The target was a CSD domain-containing protein from Nocardia.

Target sequence: MKTGIVAWYDVKLGYGFIARGAGEKDLFVHFSGLADRDARIPVAGDAVVFDIEVGLRGPKAVNARILAGPGGEPQPAAVPERR

Starting antibody Fv, numbered sequentially along each chain: VH: EVQLQESGPSLVKPSQTLSLTCSVTGDSVTSDDSSWIRKFPGNKLEYMGYIGIPGDTFYHPSLKSRISITRDTSKNQYYLQLNSVTTEDTATYYCARDRGYYWGQGTSVTVSS VL: DIVLTQSPATLSVTPGDSVSLSCRASQSVRFMLHWYQQKSHESPRLLIKYVTLSQSGIPSRFSGSGSGTDFTLSINSVETEDFGMYFCQQHNPKSATFGGGTKLEIK

A model of the two together, with the target as the first chain:
């Protein structure tokens, strides 16, 4: 399991890129690699967790799940509130 | 290691078409976005456009009527075609990939009669 | 149409000085702001992507900050190898523009 921030995702194109840490290449993500696609489409700034699979055109994110909403900082839901 | 090399004419006459090639080694031309950027006299940079991993293209609006970016996977190359050039197109042309992490050496193109 | 305005156009400094280079966007680019260095007779070099993420091999004296419309590249204790042009860039799938650049030169 790897983590990153959505750099951009374009609904019409059906793909985007995930920004990772310093010195790491941005990682391609296709619509089919989005675990939450039926509930929520990623937007720039979303924190995500994912696996990496090497496909025909190189590495890509798969099973990508949104951890936090837009804005680049974790939402309170990424740190569970006590209930 | 990924390497990019521009090639093409250094002199083109006005109204002609400028055609440049970027040769890619160390990576597949389809594994990343492939872009063209130019630097004008006076050190101004212009992002001309790209061809994306699936094959979609984006072009700078001011160039959209006369620019084409294509690729050939069998040769591992991608191309710039700029139609109807003027002296305003005189610049150093760069190919770039991985959203600006890899750059070619640049090729100087002069448009002059 | 997003315009990036870099200031100052030229910075004249002595090695050892600390400097800040400004990039201002005509509308919010959120965190989609990158910095490049171009030395004489070299291709541009990506220094920092997404405002703050330093690239591999970039000296720690370079750092980026800002958000939205106002961004800064900071160089702590400038070295002689740092002189050259610095460009900011915004990039997304439907827009890509460079700032006009700042020339960092020896005083």
């Amino acid at each position: 399991m790897k983590t990153g921030i959505v750099a951009w995702y374009d609904v019409k194109l059906g793909y985007g890129f995930i920004a990772r840490g310093a010195g790491e290449k941005d990682l391609f993500v296709h619509f089919s690699g989005l675990a939450d696609r039926d509930a929520r489409i990623p937007v720039a700034g979303d924190a995500v967790v994912f696996d990496i699979e090497v496909g025909l055109r190189g590495p890509k994110a798969v099973n990508a799940r949104i951890l936090a909403g837009p804005g680049g900082e974790p939402q309170p839901a990424a740190v569970p509130e006590r209930r | 290691e990924v390497q990019l090399q521009e090639s093409g004419p250094s002199l083109v006459k006005p109204s002609q078409t400028l055609s440049l090639t970027c040769s890619v080694t160390g990576d597949s031309v389809t594994s990343d976005d492939s872009s063209w950027i130019r630097k004008f006299p006076g050190n101004k940079l212009e992002y001309m456009g790209y061809i994306g991993i699936p094959g979609d293209t984006f072009y700078h609006p001011s160039l959209k009527s006369r620019i084409s970016i294509t690729r050939d996977t069998s040769k591992n190359q991608y191309y710039l075609q700029l139609n109807s050039v003027t002296t305003e197109d005189t610049a150093t042309y760069y190919c770039a990939r991985d959203r600006g992490y890899y750059w070619g050496q640049g090729t100087s193109v002069t448009v002059s009669s | 149409d997003i315009v990036l305005t870099q200031s100052p156009a030229t910075l004249s400094v002595t090695p050892g000085d600390s400097v800040s280079l400004s990039c201002r966007a005509s509308q919010s680019v959120r965190f989609m702001l990158h910095w490049y260095q171009q030395k004489s007779h070299e291709s541009p070099r990506l220094l920092i992507k997404y405002v703050t993420l330093s690239q591999s091999g970039i000296p720690s004296r370079f750092s980026g900050s800002g958000s939205g419309t106002d961004f800064t590249l900071s160089i702590n204790s400038v070295e002689t190898e740092d002189f050259g042009m610095y460009f900011c860039q915004q990039h997304n799938p439907k827009s890509a523009t460079f700032g006009g650049g700042t020339k960092l030169e020896i005083k």

Every structure and outcome described here reflects a computed view of the interface, and none was measured in a lab.

The first mutant carried light K49G, at a framework lysine that formed a salt bridge with target D26 and a hydrogen bond to the backbone of E24. In sum, it was a large predicted setback. The complex could no longer be modelled reliably, probably because glycine can supply neither interaction with this acidic stretch.

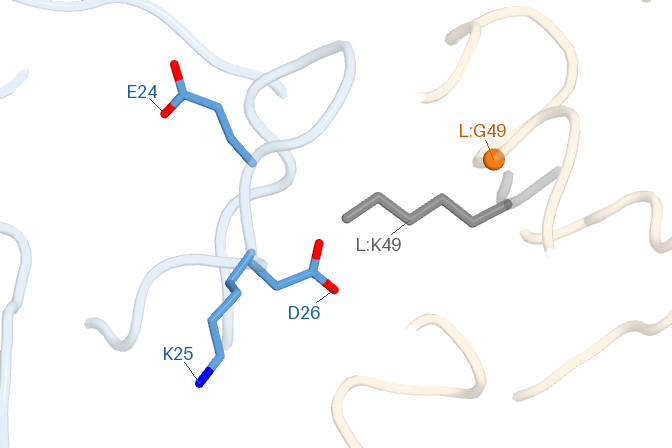
Light K49G near target E24, K25 and D26, with the old side chain gray, the new one orange and target residues blue. Throughout, dashed lines are the polar contacts of just the one model drawn; the text goes by what most predictions agree on, which may be fewer bonds.

Heavy T30W and D98Y replaced residues lying against target R57 and K25, respectively. The predicted effect on binding was negative, and no dependable pose emerged. Two bulky aromatics may have crowded these sites, though their contributions could not be separated.

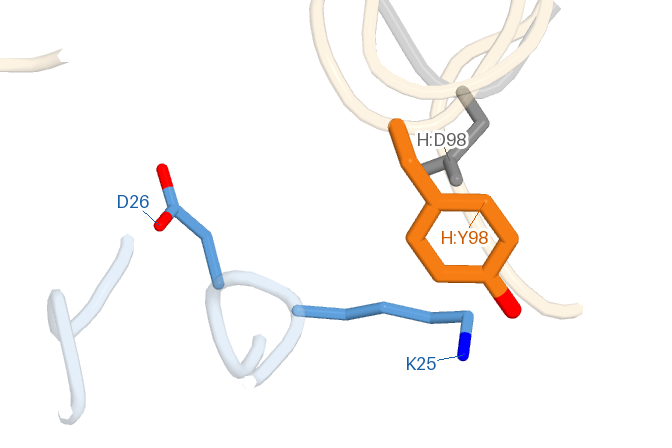
Heavy D98Y with target K25 and D26.

Light S54Y and S56Y changed two CDR-L2 serines that only grazed the target loop at A22 and G23. Introducing them lowered predicted binding and left the placement uncertain. Such faint original contacts offered little explanation.

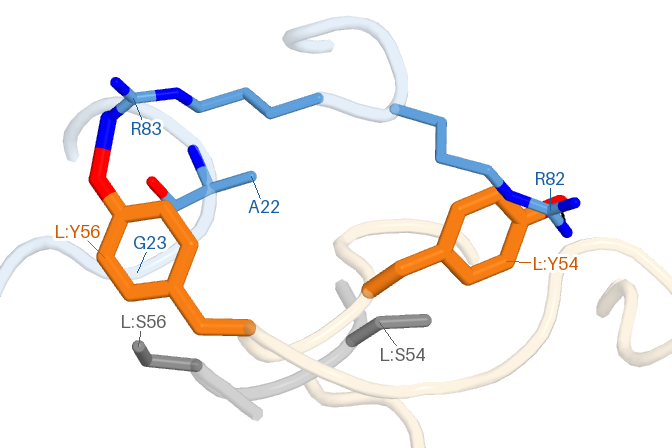
Light S54Y and S56Y with target A22, G23, R82 and R83.

Light M32N and L53Q replaced a methionine resting on target A7 and W8 and a leucine that brushed R20. The computed verdict was an improvement, and this mutant became the incumbent. Light N32 hydrogen-bonded to the backbone of A7, light Q53 settled against G21 and A22, and light P93 gained contact with D10. Amides plausibly suit this surface, where small residues leave the backbone accessible, but neither substitution was tested alone.

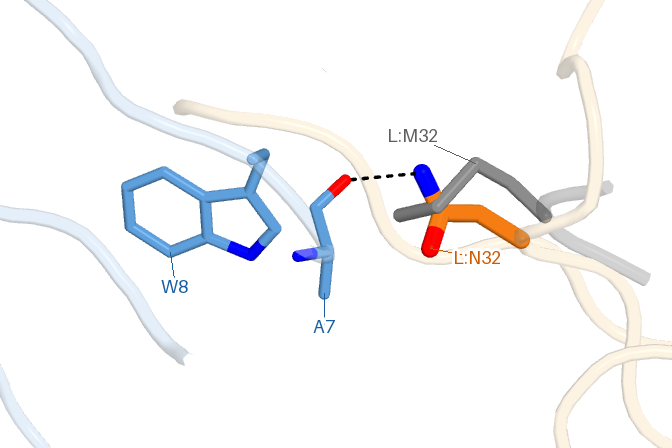
Light M32N with target A7 and W8.

Next came heavy D98N and R99I with light F31Y. Heavy D98 had touched target K25, heavy R99 had lain on F17 and paired with D26, and light F31 had covered I5, A7, A44 and G45. The effect on predicted binding was strongly negative, with no trustworthy pose. Losing the salt bridge to D26 was a likely contributor, although a new hydroxyl over a nonpolar patch might also have hurt.

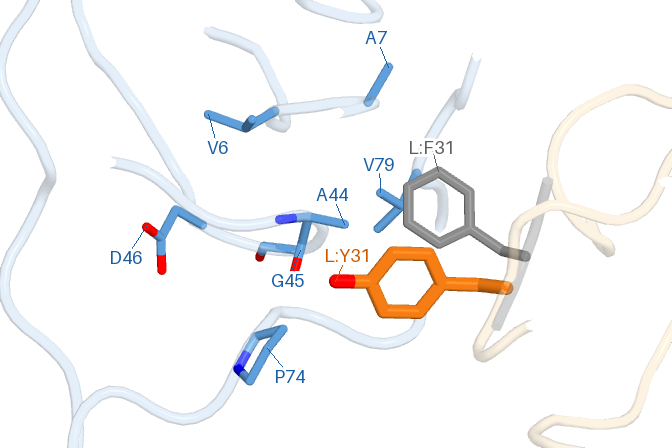
Light F31Y with target residues including A7, A44 and G45.

Heavy T30I altered a CDR-H1 threonine beside target R57. This substitution raised predicted binding and was carried forward. The isoleucine kept the contact, while neighbouring heavy S31 traded one hydrogen bond to the R57 backbone for another. A modestly larger nonpolar side chain probably fitted the aliphatic part of the arginine better.

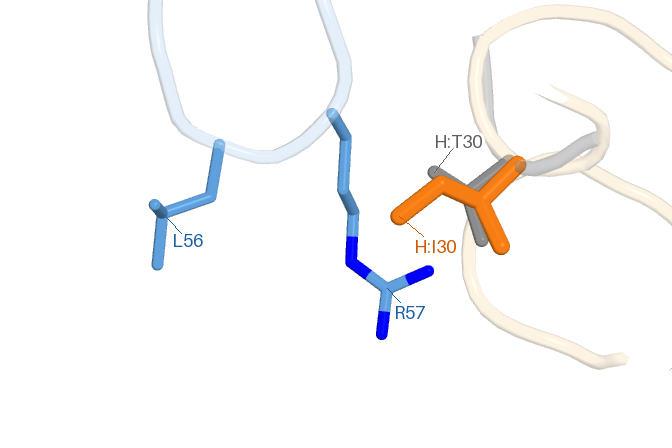
Heavy T30I with target L56 and R57.

Heavy I53V was combined with light N32L. The isoleucine had contacted target F17, F28 and R57, with a backbone hydrogen bond to R57, and the asparagine had bonded to A7. Overall, this was a major predicted setback. Valine reached only F28, and leucine touched A7 without bonding to it. Heavy S31 also lost its bond to R57, and new contacts around K25 apparently could not compensate.

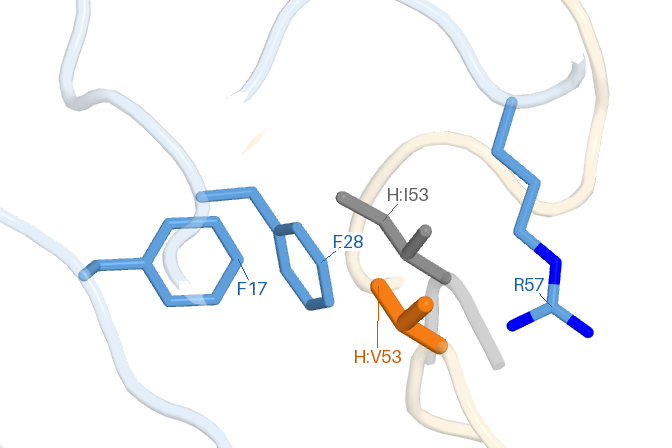
Heavy I53V with target F17, F28 and R57.

Heavy P54L, light R30K and light K49E changed a proline against target Y15 and F28, an arginine just reaching A44, and the lysine engaging E24 and D26. The computed effect on binding was sharply negative, and the binder could not be placed with confidence. Putting a carboxylate beside two target acids was the obvious suspect, consistent with the cost of light K49G.

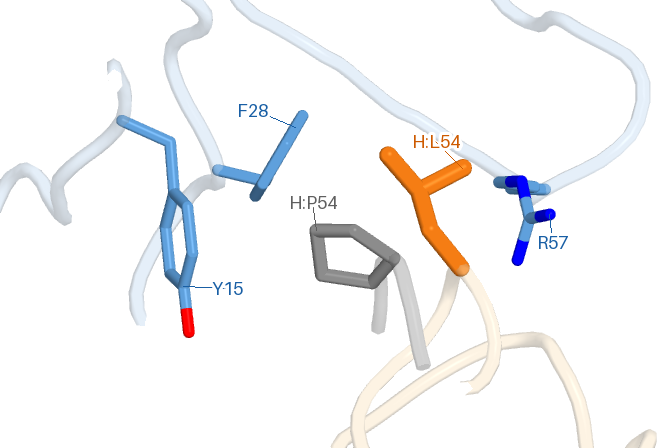
Heavy P54L, laid onto the earlier design's pose, with target Y15, F28 and R57.

Heavy I30T and D32G were joined by light Q53E. The original residues had touched target R57, formed a salt bridge with K25 and rested on G21, respectively. Introducing the three greatly lowered predicted binding and gave no reliable pose. Reverting heavy position 30 undid an earlier gain, and the lost ion pair or the new charge may have added to the damage.

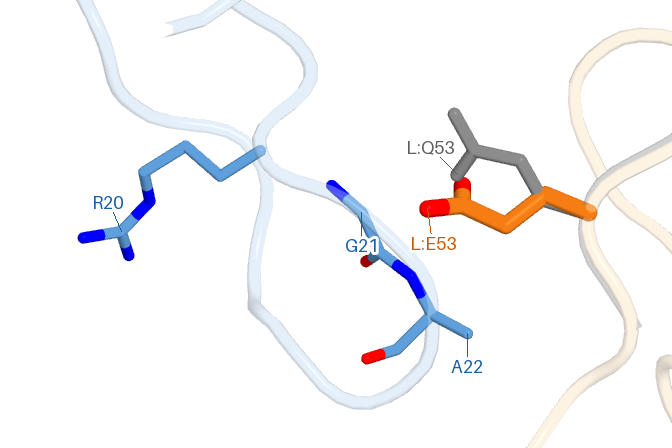
Light Q53E, laid onto the earlier design's pose, with target R20, G21 and A22.

Another mutant carried heavy S31E, heavy R99G and light Y50G. The serine had bonded to the target's R57 backbone, the arginine had engaged F17 and D26, and the tyrosine had covered A7 and A19 while hydrogen-bonding to D26. The result was a severe predicted setback, without a credible pose. Stripping two partners from D26 at once probably mattered.

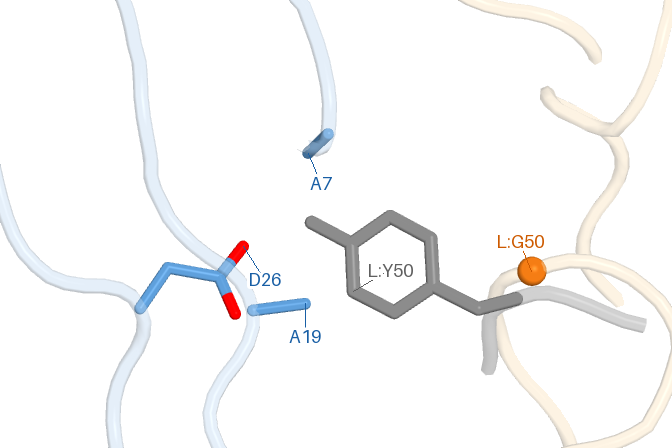
Light Y50G, laid onto the earlier design's pose, with target A7, A19 and D26.

Heavy I53Y, at the isoleucine among target F17, F28 and R57, was paired with light S56A, at a serine with no consistent contact. The modelled effect on binding was negative. The tyrosine gained Y15 but lost F17, and the alanine merely skimmed G23. Heavy S31 lost its bond to R57 and heavy D98 took over the K25 salt bridge from heavy D32, suggesting that the ring disturbed its neighbours.

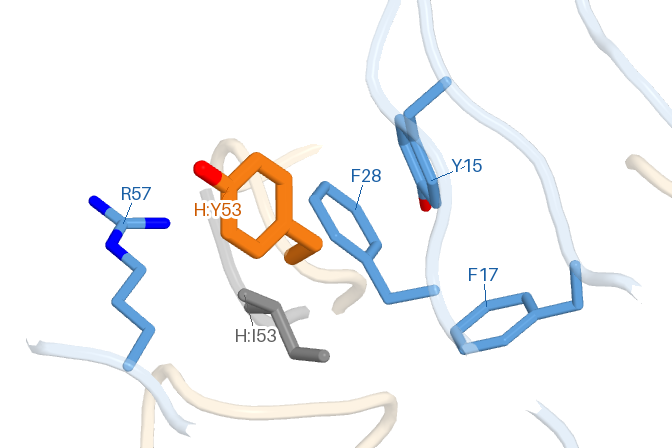
Heavy I53Y with target Y15, F17, F28 and R57.

Heavy I53Y was then combined with heavy D32G, at the partner of target K25, and light P93S, at a proline against W8 and D10. These substitutions reduced predicted binding. The serine added a hydrogen bond to D10, but the glycine made no lasting contact. Heavy Y53 and D33 both lost F17, and heavy P54 lost F28, so thinner coverage of the target's aromatics probably outweighed the gains.

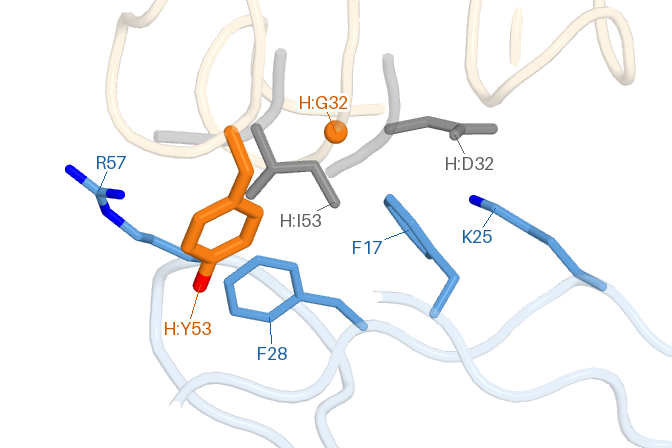
Heavy I53Y and D32G with target F17, K25, F28 and R57.

Heavy I53Y was also tested alone, again replacing the residue that spanned target F17, F28 and R57. It amounted to a large predicted setback. The tyrosine held F28 and R57 but missed F17, and the bond from heavy S31 to R57 disappeared. The ring seemed ill suited to these surroundings, although the contacts did not explain why it fared worse alone than in the two preceding mutants.

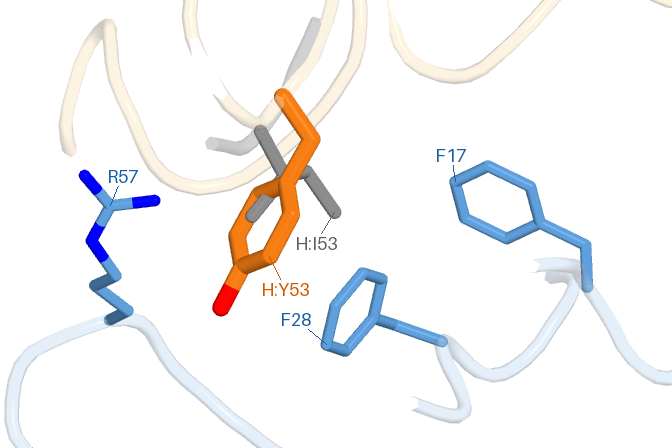
Heavy I53Y with target F17, F28 and R57.

Light Y50F changed the tyrosine that lay over target A7 and A19 and hydrogen-bonded to D26. Its effect on predicted binding was negative. Phenylalanine kept the packing against all three and lost only the hydrogen bond, which argued that the hydroxyl itself was useful.

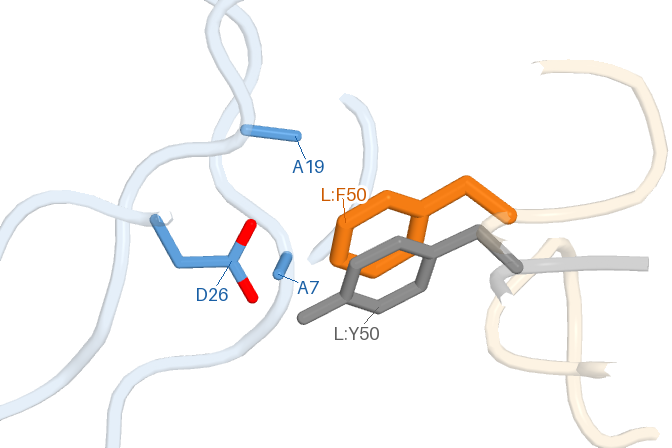
Light Y50F with target A7, A19 and D26.

Heavy S31D and R99I replaced the serine bonded to the target's R57 backbone and the arginine against F17 and D26. Introducing them cut predicted binding steeply and left no well-defined pose. Every mutant lacking heavy R99 had behaved this way, which implicated its salt bridge, though it was never changed alone.

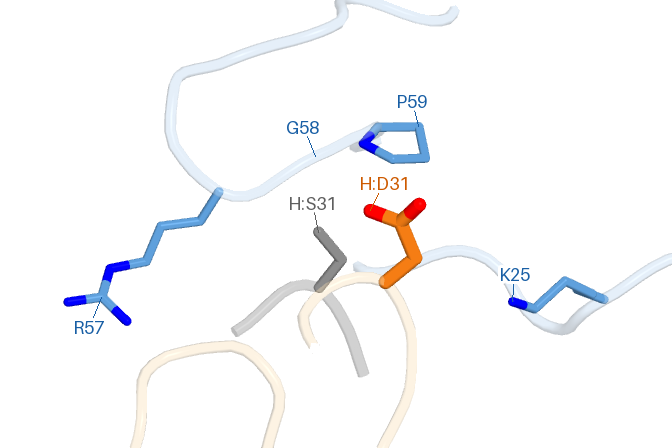
Heavy S31D with target K25, R57, G58 and P59.

Heavy D33I, I53Y and P54F were made together. The aspartate had touched target F17, the isoleucine F17, F28 and R57, and the proline Y15 and F28. On balance, this was a predicted improvement, and it became the incumbent. Heavy I33 covered W8 and F17, and heavy F54 reached Y15, F28, H30 and R57. Heavy Y53 now contacted Y15, F17, F28 and R57, with backbone hydrogen bonds to Y15 and R57. Broader burial of the aromatic face apparently outweighed the loss of two salt bridges to K25. Since the tyrosine was unfavorable alone, the gain presumably depended on one or both companions.

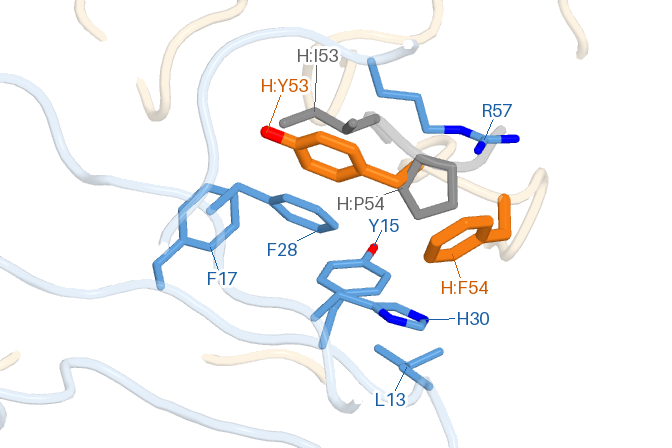
Heavy I53Y and P54F with target L13, Y15, F17, F28, H30 and R57.

Heavy Y53N and D56E were tried with light F31V. The tyrosine had spanned target Y15, F17, F28 and R57, the aspartate had touched L13 and bonded to Y15, and the phenylalanine had covered I5, A7 and A44. The predicted effect on binding was strongly negative. Glutamate preserved the aspartate's contacts. Asparagine kept the backbone bonds but no longer lay against F17 or R57, and valine gave up I5 and A7 while gaining G45. Shrinking both aromatics probably left too little surface buried.

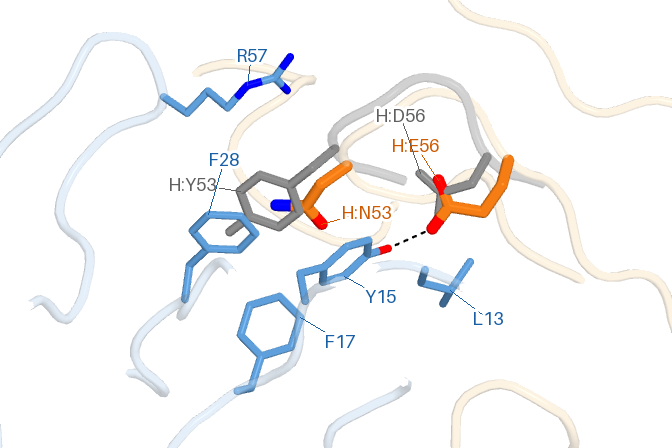
Heavy Y53N and D56E with target L13, Y15, F17, F28 and R57.

The best design overall therefore carried heavy T30I, D33I, I53Y and P54F with light M32N and L53Q. Its predicted binding was far better than that of the start, with moderate confidence in the modelled interface.

Final sequence: VH: EVQLQESGPSLVKPSQTLSLTCSVTGDSVISDISSWIRKFPGNKLEYMGYIGYFGDTFYHPSLKSRISITRDTSKNQYYLQLNSVTTEDTATYYCARDRGYYWGQGTSVTVSS VL: DIVLTQSPATLSVTPGDSVSLSCRASQSVRFNLHWYQQKSHESPRLLIKYVTQSQSGIPSRFSGSGSGTDFTLSINSVETEDFGMYFCQQHNPKSATFGGGTKLEIK

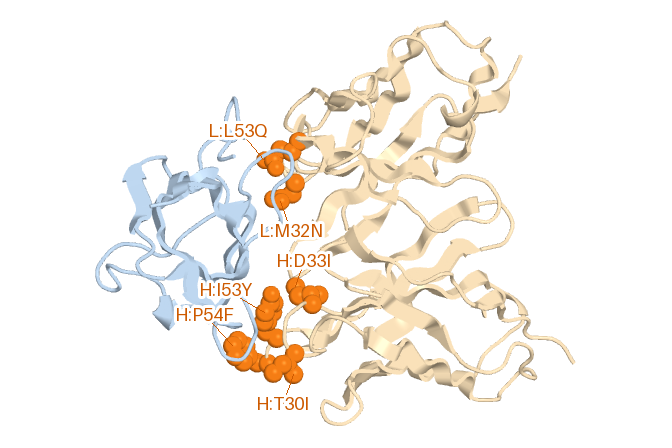
The final complex, with the target pale blue, the binder pale orange and side chains that differ from the start as orange spheres.

The predictions favored broad hydrophobic coverage of the target's W8, Y15, F17 and F28, supplied by heavy I33, Y53 and F54 as a set. Beside target R57, they favored isoleucine at heavy 30 and retention of the hydrogen-bonding heavy S31. Target D26 was best met by positive charges at light K49 and heavy R99, together with the hydroxyl of light Y50. Neutral amides at light 32 and 53 suited the accessible backbone at A7 and G21, while light F31 covered the nonpolar patch at I5, A7 and A44.

They disfavored removing the partners of D26, placing an acid beside it, or introducing heavy Y53 without its new neighbours. With less certainty, because these came in combinations, they also argued against shrinking heavy 53 or light 31 and against bulky aromatics at heavy 30 and 98 or light 54 and 56.